Side-chain swaps in a minibinder against glycine cleavage system protein H

The target is glycine cleavage system protein H from Betaproteobacteria.

Target sequence: MTVAFEKELDRLAHDVLYAPEQDMWVRLGADGRVRVGATHLVSAHGQFMLFTPRPAGSTIERDRSMGVMETGKTAVAIHAPLSCRIIEANSSAVDNIHLIITDPYGAGWLFSVEPTALEQERAALMDVTAYREWLLPRLAEKLVPPIDDFYTEDFDIDPNRGY

Starting binder sequence: GRRLSPEGFERFKKIKRGVLQELWAAYPSSFDNIIIEYDDNDPEADKVPGEEALLIYQVYRTFYYYIRALGLDKDKVYATIRKHL

The two are predicted to dock like this:
Amino acid sequence: MTVAFEKELDRLAHDVLYAPEQDMWVRLGADGRVRVGATHLVSAHGQFMLFTPRPAGSTIERDRSMGVMETGKTAVAIHAPLSCRIIEANSSAVDNIHLIITDPYGAGWLFSVEPTALEQERAALMDVTAYREWLLPRLAEKLVPPIDDFYTEDFDIDPNRGY
Amino acid sequence: GRRLSPEGFERFKKIKRGVLQELWAAYPSSFDNIIIEYDDNDPEADKVPGEEALLIYQVYRTFYYYIRALGLDKDKVYATIRKHL
């Protein structure tokens, strides 16, 4: 139990700020660009197969969806860590989703954004020390993916059944 | 056919991405709380003859889950799918 939690905490990057409720990280670049990505905890929902970003130019309020991550079994929203305008999605992560899993804090970054309310929203971001403390008592809940039931008998569409 | 070829799977992903992005523009707040679980057991897919038909079937099946989970307008979703096939 605790050894697995310590290993998950040890994976946290030290050169980013965290948006704890969104499971996202933020890197404030020297050039004024802000990069955002998912923490490694987002992949607790399984092995991602598809990342679908919202289009460049989208204006998104903090905590609204900026993209969808899908496994073979699930689809989950990616929530904006800051109110922002999307400059671009990382085309390497879109084309090679394994980067998000293997290098979530590096090559697996998701978006370059222009923040629209950074001065007001910066107080909600945590450095790694604060985030580790916040996360530790919550790790069990964060590692258990949500599940919905589905009943195929109620589905009234099959346009291709007789192919 | 149970599985798309590698080329077919890449085409499936491109179609799905295009449809999702168009639906997002039409329903900007509906996607905020997506949590969808697909049923892995789909014996109807085994009955679909040929890869093109399987591709089309899998696209419509995917968006059945989105319609159900998000309460989307079925007719609008299907029209969007047809634009991207």

All the structures and outcomes here come from computation, and none has been measured.

The first round tries A53G in the binder's fourth helix, where Ala53 only grazes the target's Asn160. The variant ranks about the same, so the starting design stays. Gly53 has no lasting contact with the target, and the missing methyl group was probably contributing little.

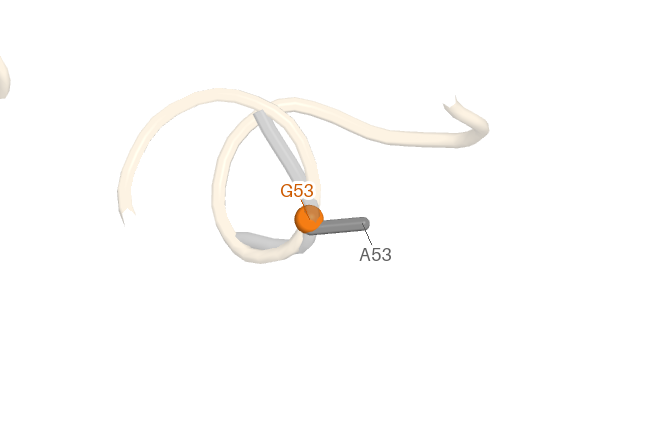
A53G with the old binder laid onto the new pose and no target residue near enough to draw; close-ups show the old side chain in gray, the new in orange and target residues in blue. Each close-up shows one of several predicted models, with close polar atoms joined by dashes; the description keeps to bonds found in a majority of the models.

Next comes Y38F, in a binder loop. Tyr38 hydrogen bonds to the target's Glu70, pairs backbone to backbone with Lys73, and rests against Lys73 and Thr74. The swap ranks better and becomes the best design so far. In a shifted pose, Phe38 gives up the bond to Glu70, keeps the other contacts and adds the target's Ala75. A buried hydroxyl must make up for the water it sheds, and this spot may suit a plain nonpolar ring more.

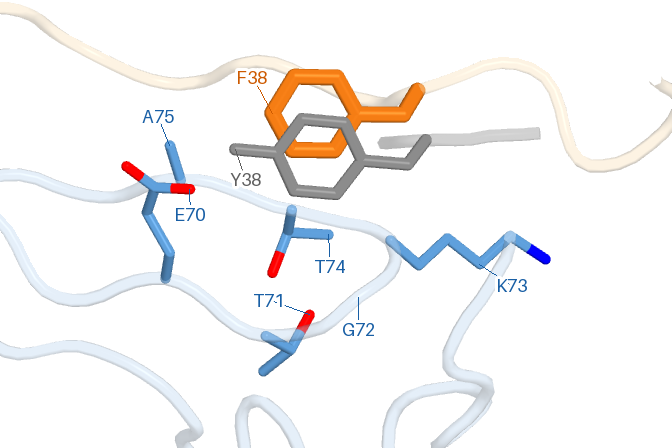
Y38F beside the target stretch from Glu70 to Ala75.

R17L/D32Y changes two charged binder residues. Arg17, in the first helix, lies against the target's Thr52 and Val94 and bonds to the Val94 backbone. Asp32, in the second helix, forms a salt bridge with the target's Arg64 and hydrogen bonds with Ser65 and His79. The pair ranks far worse and is dropped. The binder can no longer be placed reliably on the target. Losing polar anchors is a plausible cause, though the blame cannot be divided between the swaps.

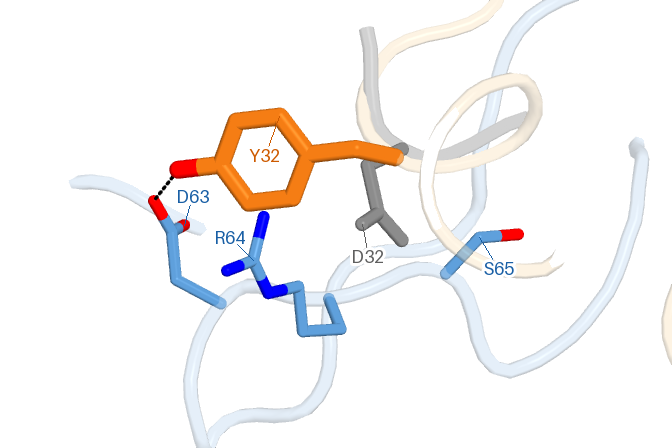
D32Y with target residues Asp63, Arg64 and Ser65.

The following round combines K16R/I34P. The binder's Lys16 touches the target's Leu50 and forms a salt bridge with Glu70. Ile34, in a binder loop, sits on the target's Ala75 and Val76 and shares a backbone hydrogen bond with Ala77. This design ranks far worse, and neither swap is kept. The pose moves, with Arg16 preserving the salt bridge while Pro34 merely leans on Ala77. Proline lacks an amide hydrogen and restricts the backbone, making it the likelier culprit, although it is not tested alone.

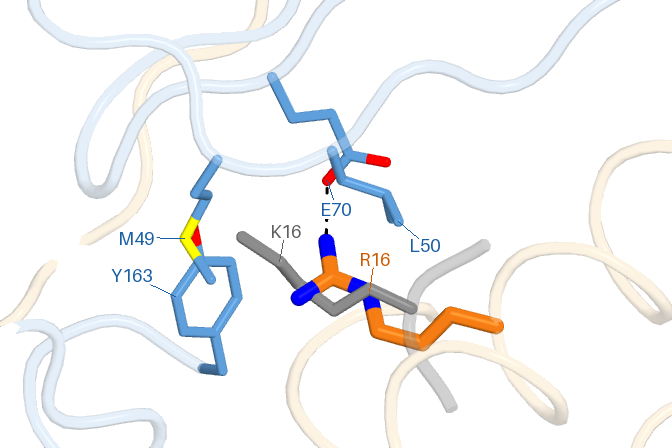
K16R among target residues Met49, Leu50, Glu70 and Tyr163.

W24Q replaces a large ring on the binder's first helix that covers the target's Arg54 and the stretch from Ser65 to Val68. It ranks better and is carried forward. Gln24 still touches Arg54 and hydrogen bonds to the backbone of the target's Thr52, which suggests that a slimmer, polar side chain suits this site.

The binder also resettles. Its Phe31, Ile34 and Tyr66 gain contact with the target's Val68, Ala77 and Ala75, respectively. Phe31 loses its backbone bond to the target's Ser65, and Ile34 loses both its Ala75 contact and its backbone bond to Ala77, so a design can improve even without that bond.

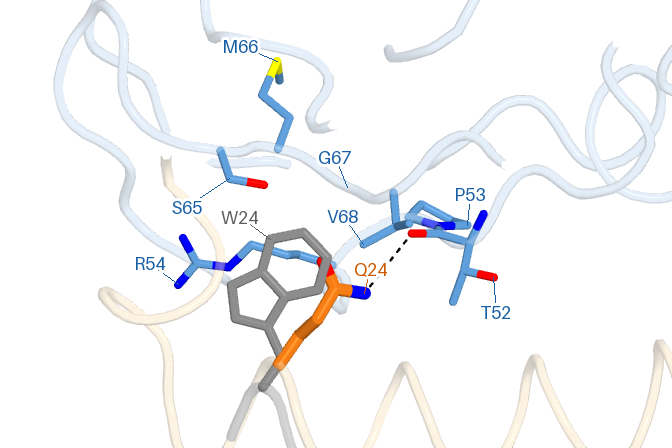
W24Q with target residues Thr52 to Arg54 and Ser65 to Val68.

At the binder's C-terminus, L85V shortens a residue with no stable target contact. The ranking is essentially unchanged, and Leu85 stays. Although the pose shifts, Val85 does not engage the target either, which probably explains the indifference.

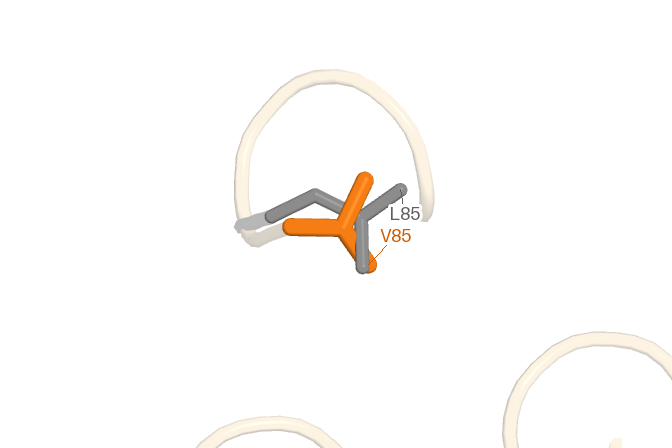
L85V with the old binder laid onto the new pose and no target residue near enough to draw.

Two binder loop positions change in I34L/D40N. At this point Ile34 touches the target's Val76 and Ala77, and Asp40 lies against its Lys73. Together the swaps rank better, giving a new best design so far. Leu34 nestles against the target's Val68, Ala75 and Val76 and restores the backbone bond to Ala77. Asn40 only brushes the target's Gly72 and Lys73, and the binder's Lys13 leaves the target's Leu50. Leucine branches farther from the backbone than isoleucine and may fit this nonpolar patch more comfortably, but the gain belongs to the pair.

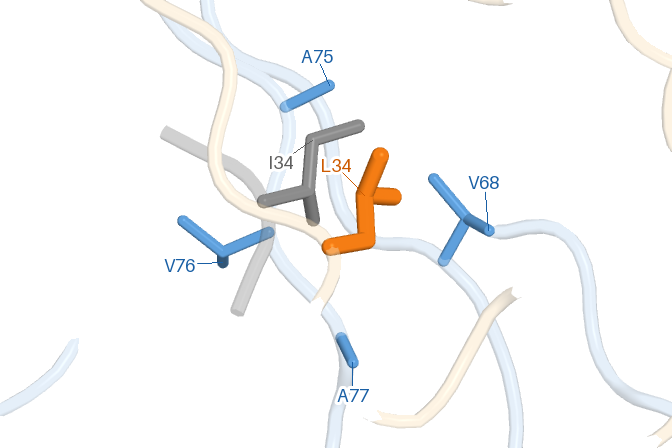
I34L against target residues Val68, Ala75, Val76 and Ala77.

I35N alters the binder's first strand, where Ile35 makes only glancing contact with the target's Ala75. It ranks level with the best design so far and is not adopted. In a shifted pose, Asn35 skims Ala75 and Val76. Neither side chain seems engaged enough for its polarity to matter.

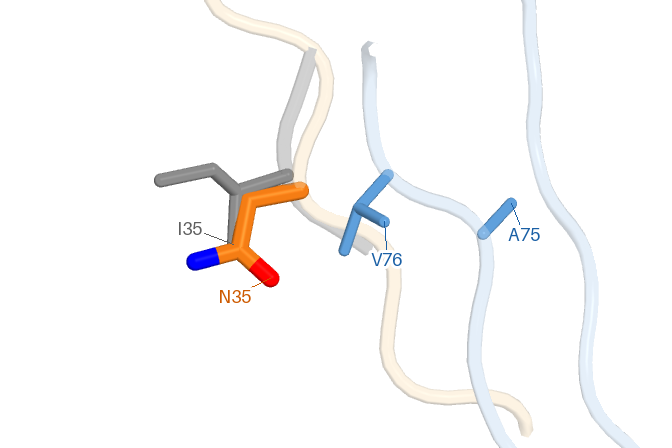
I35N near target residues Ala75 and Val76.

L4N/R61M changes Leu4, in the binder's opening loop, and Arg61, in its fourth helix. Neither has a persistent target contact at this stage. The result ranks worse and is set aside. The pose shifts, but Asn4 and Met61 find no steady partners either, so the contacts do not explain the loss.

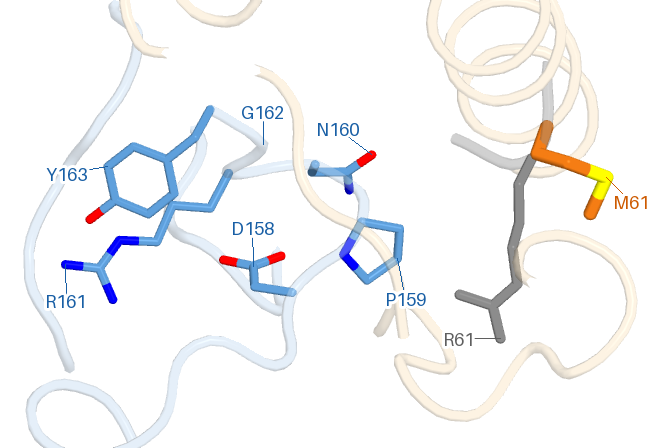
R61M with the target segment from Asp158 to Tyr163.

R3Y/L4W puts aromatic rings in that opening loop, where Arg3 and Leu4 have no firm hold on the target. The design ranks about the same, so both original residues remain. As the pose adjusts, Tyr3 settles on the target's Asn160, Arg161 and Gly162, while Trp4 grazes Pro159, Asn160 and Tyr163. The binder's Lys13 also regains the target's Leu50. The target's tail may be too mobile to reward the extra contact.

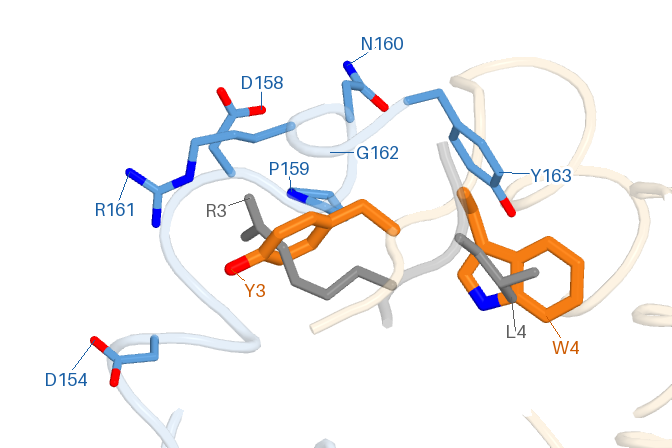
R3Y/L4W with target residues Asp154 and Asp158 to Tyr163.

The next round tests A25V/Y64D, in the binder's first and fourth helices. Neither Ala25 nor Tyr64 touches the target consistently in the best design so far. The combination ranks better, and both swaps are kept. With the pose shifted, Val25 meets the target's Pro55 and the binder's Asn40 gains the target's Gly162, while Asp64 has no steady partner. A small nonpolar contact with the proline ring could account for the gain, but an indirect effect of Asp64 cannot be excluded.

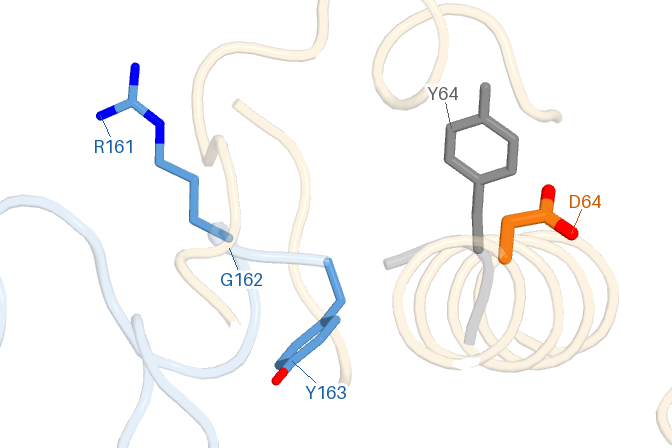
Y64D with target residues Arg161, Gly162 and Tyr163.

N40R lengthens a binder loop residue that now rests on the target's Lys73 and Gly162. The ranking hardly moves, and Asn40 stays. Arg40 retains only the Lys73 contact and forms no salt bridge, so its positive charge appears to add little.

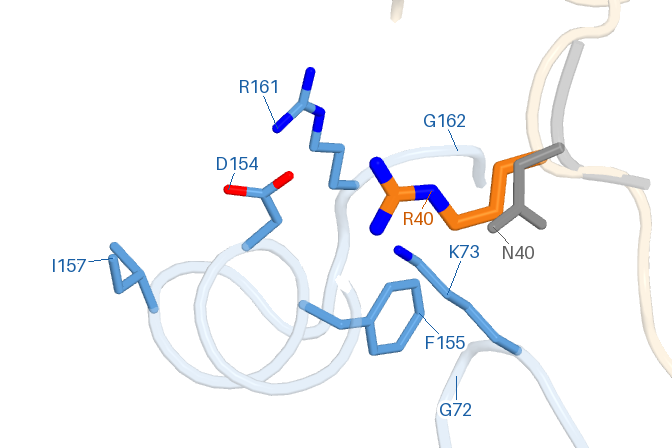
N40R among target residues including Lys73, Asp154 and Gly162.

Q24W/L34I returns two binder positions to their starting residues. Gln24 currently bonds to the backbone of the target's Thr52 and Pro53 and touches Arg54. Leu34 covers the target's Val68, Ala75 and Val76 and bonds to Ala77. The reversal ranks far worse and is discarded.

Trp24 again spreads over the target's Arg54 and Ser65 to Val68, without glutamine's hydrogen bonds. Ile34 loses Val68 and the Ala77 bond, and the binder's Val25 comes off the target's Pro55. New hydrogen bonds from the binder's Arg17, Gln21 and Phe31 apparently do not compensate. This agrees with the earlier rounds at both positions, without showing which swap costs more.

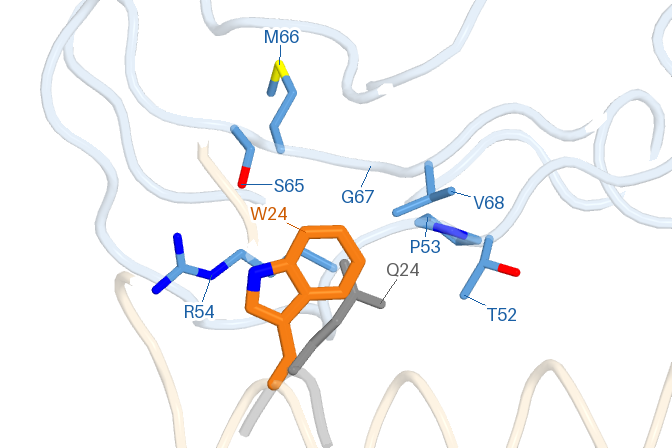
Q24W with target residues Thr52 to Arg54 and Ser65 to Val68.

In D32N/I35F, the binder's Asp32 starts with its salt bridge to the target's Arg64 and bonds to Ser65 and His79, while Ile35 scarcely reaches the target's Ala75. The variant ranks about even and is not carried forward. Asn32 loses the salt bridge but keeps the hydrogen bonds and still touches Arg64, and Phe35 rests on the target's Val76. Elsewhere, the binder's Arg3 stops packing against the target's Asp158, and Gln24 loses its bond to the target's Pro53. Size and hydrogen bonding may matter more than charge at position 32, unless Phe35 is masking a loss.

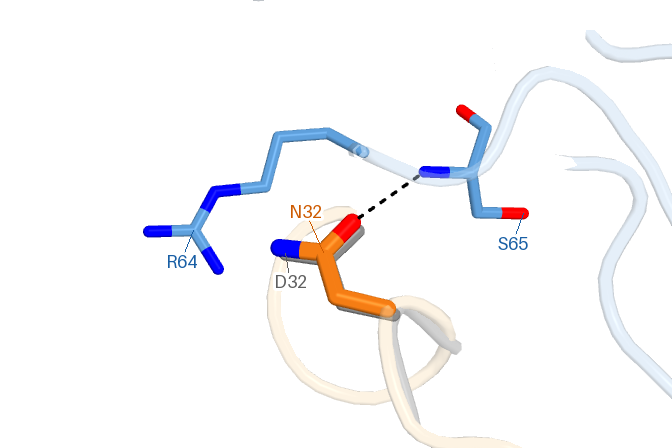
D32N beside target residues Arg64 and Ser65.

F12L/L34E changes the binder's Phe12, which touches the target's Tyr163 from the first helix, and Leu34, which lies on the target's Val68, Ala75 and Val76. This pair ranks worse, leaving the best design so far in place. Leu12 still reaches Tyr163, but Glu34 makes only faint contacts and loses the backbone bond to the target's Ala77. The binder's Ile35 picks up Val76, and its Gln24 lets go of the target's Pro53. The cost of placing a charge on a nonpolar patch is the likeliest explanation, though F12L may contribute.

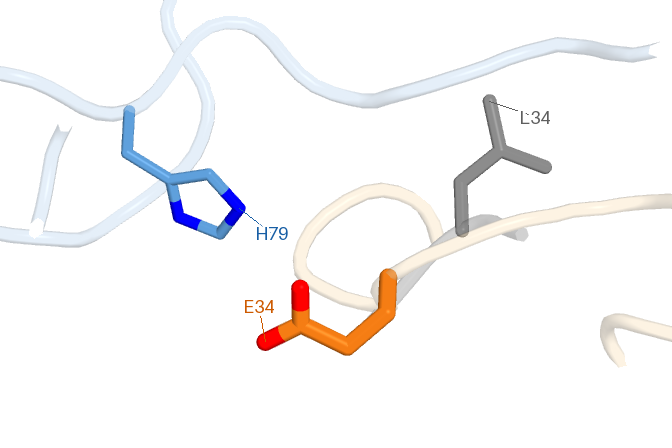
L34E near the target's His79, with the old binder laid onto the new pose.

R3Q/N40P involves two binder loops. Arg3 by now forms a salt bridge with the target's Asp158 and touches Asn160, while Asn40 contacts the target's Lys73 and Gly162. There is no real change in rank, and the swaps are not kept. In a shifted pose, Gln3 just brushes Asp158 and Pro40 moves to the target's Tyr151. The binder's Phe9 leaves the target's Pro159, and Gln24 loses its bond to the target's Pro53. These contacts seem to be dispensable or easily replaced.

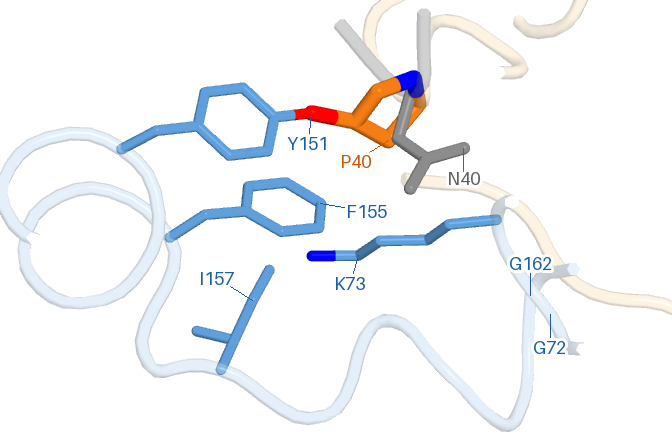
N40P among target residues including Lys73, Tyr151 and Gly162.

The best design overall is the one that emerged from the A25V/Y64D round. It carries W24Q/A25V/I34L/Y38F/D40N/Y64D, ranks far better than the start, and has a confidently predicted interface.

Final binder sequence: GRRLSPEGFERFKKIKRGVLQELQVAYPSSFDNLIIEFDNNDPEADKVPGEEALLIYQVYRTFDYYIRALGLDKDKVYATIRKHL

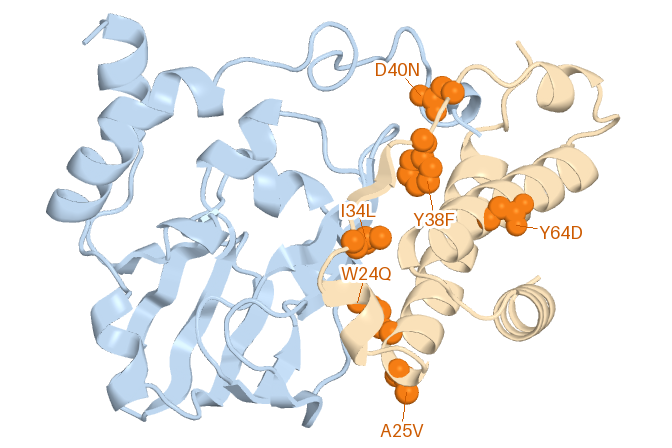
The whole final complex, with the target in pale blue, the binder in pale orange and side chains that differ from the start as orange spheres.

The predictions favor a binder whose residues 34, 36 and 38 pair backbone to backbone with the target's Ala77, Ala75 and Lys73 and cover that surface with nonpolar side chains. Phenylalanine is preferred to tyrosine at 38, and the top designs have leucine at 34. On the binder's first helix, they favor glutamine at 24, bonding to the target backbone at Thr52 and Pro53, perhaps helped by valine at 25. The best design also keeps binder Lys16 paired with target Glu70, binder Arg17 against target Val94, and a small polar residue at 32 beside target Arg64 and Ser65.

Binder positions 3, 35, 40, 53 and 85 appear tolerant of the swaps tried, and extra bulk against the target's tail brings no predicted gain. The predictions argue against tryptophan at 24 and, on the evidence of paired swaps, against proline or glutamate at 34, hydrophobic replacements for Arg17 and Asp32 together, and L4N/R61M.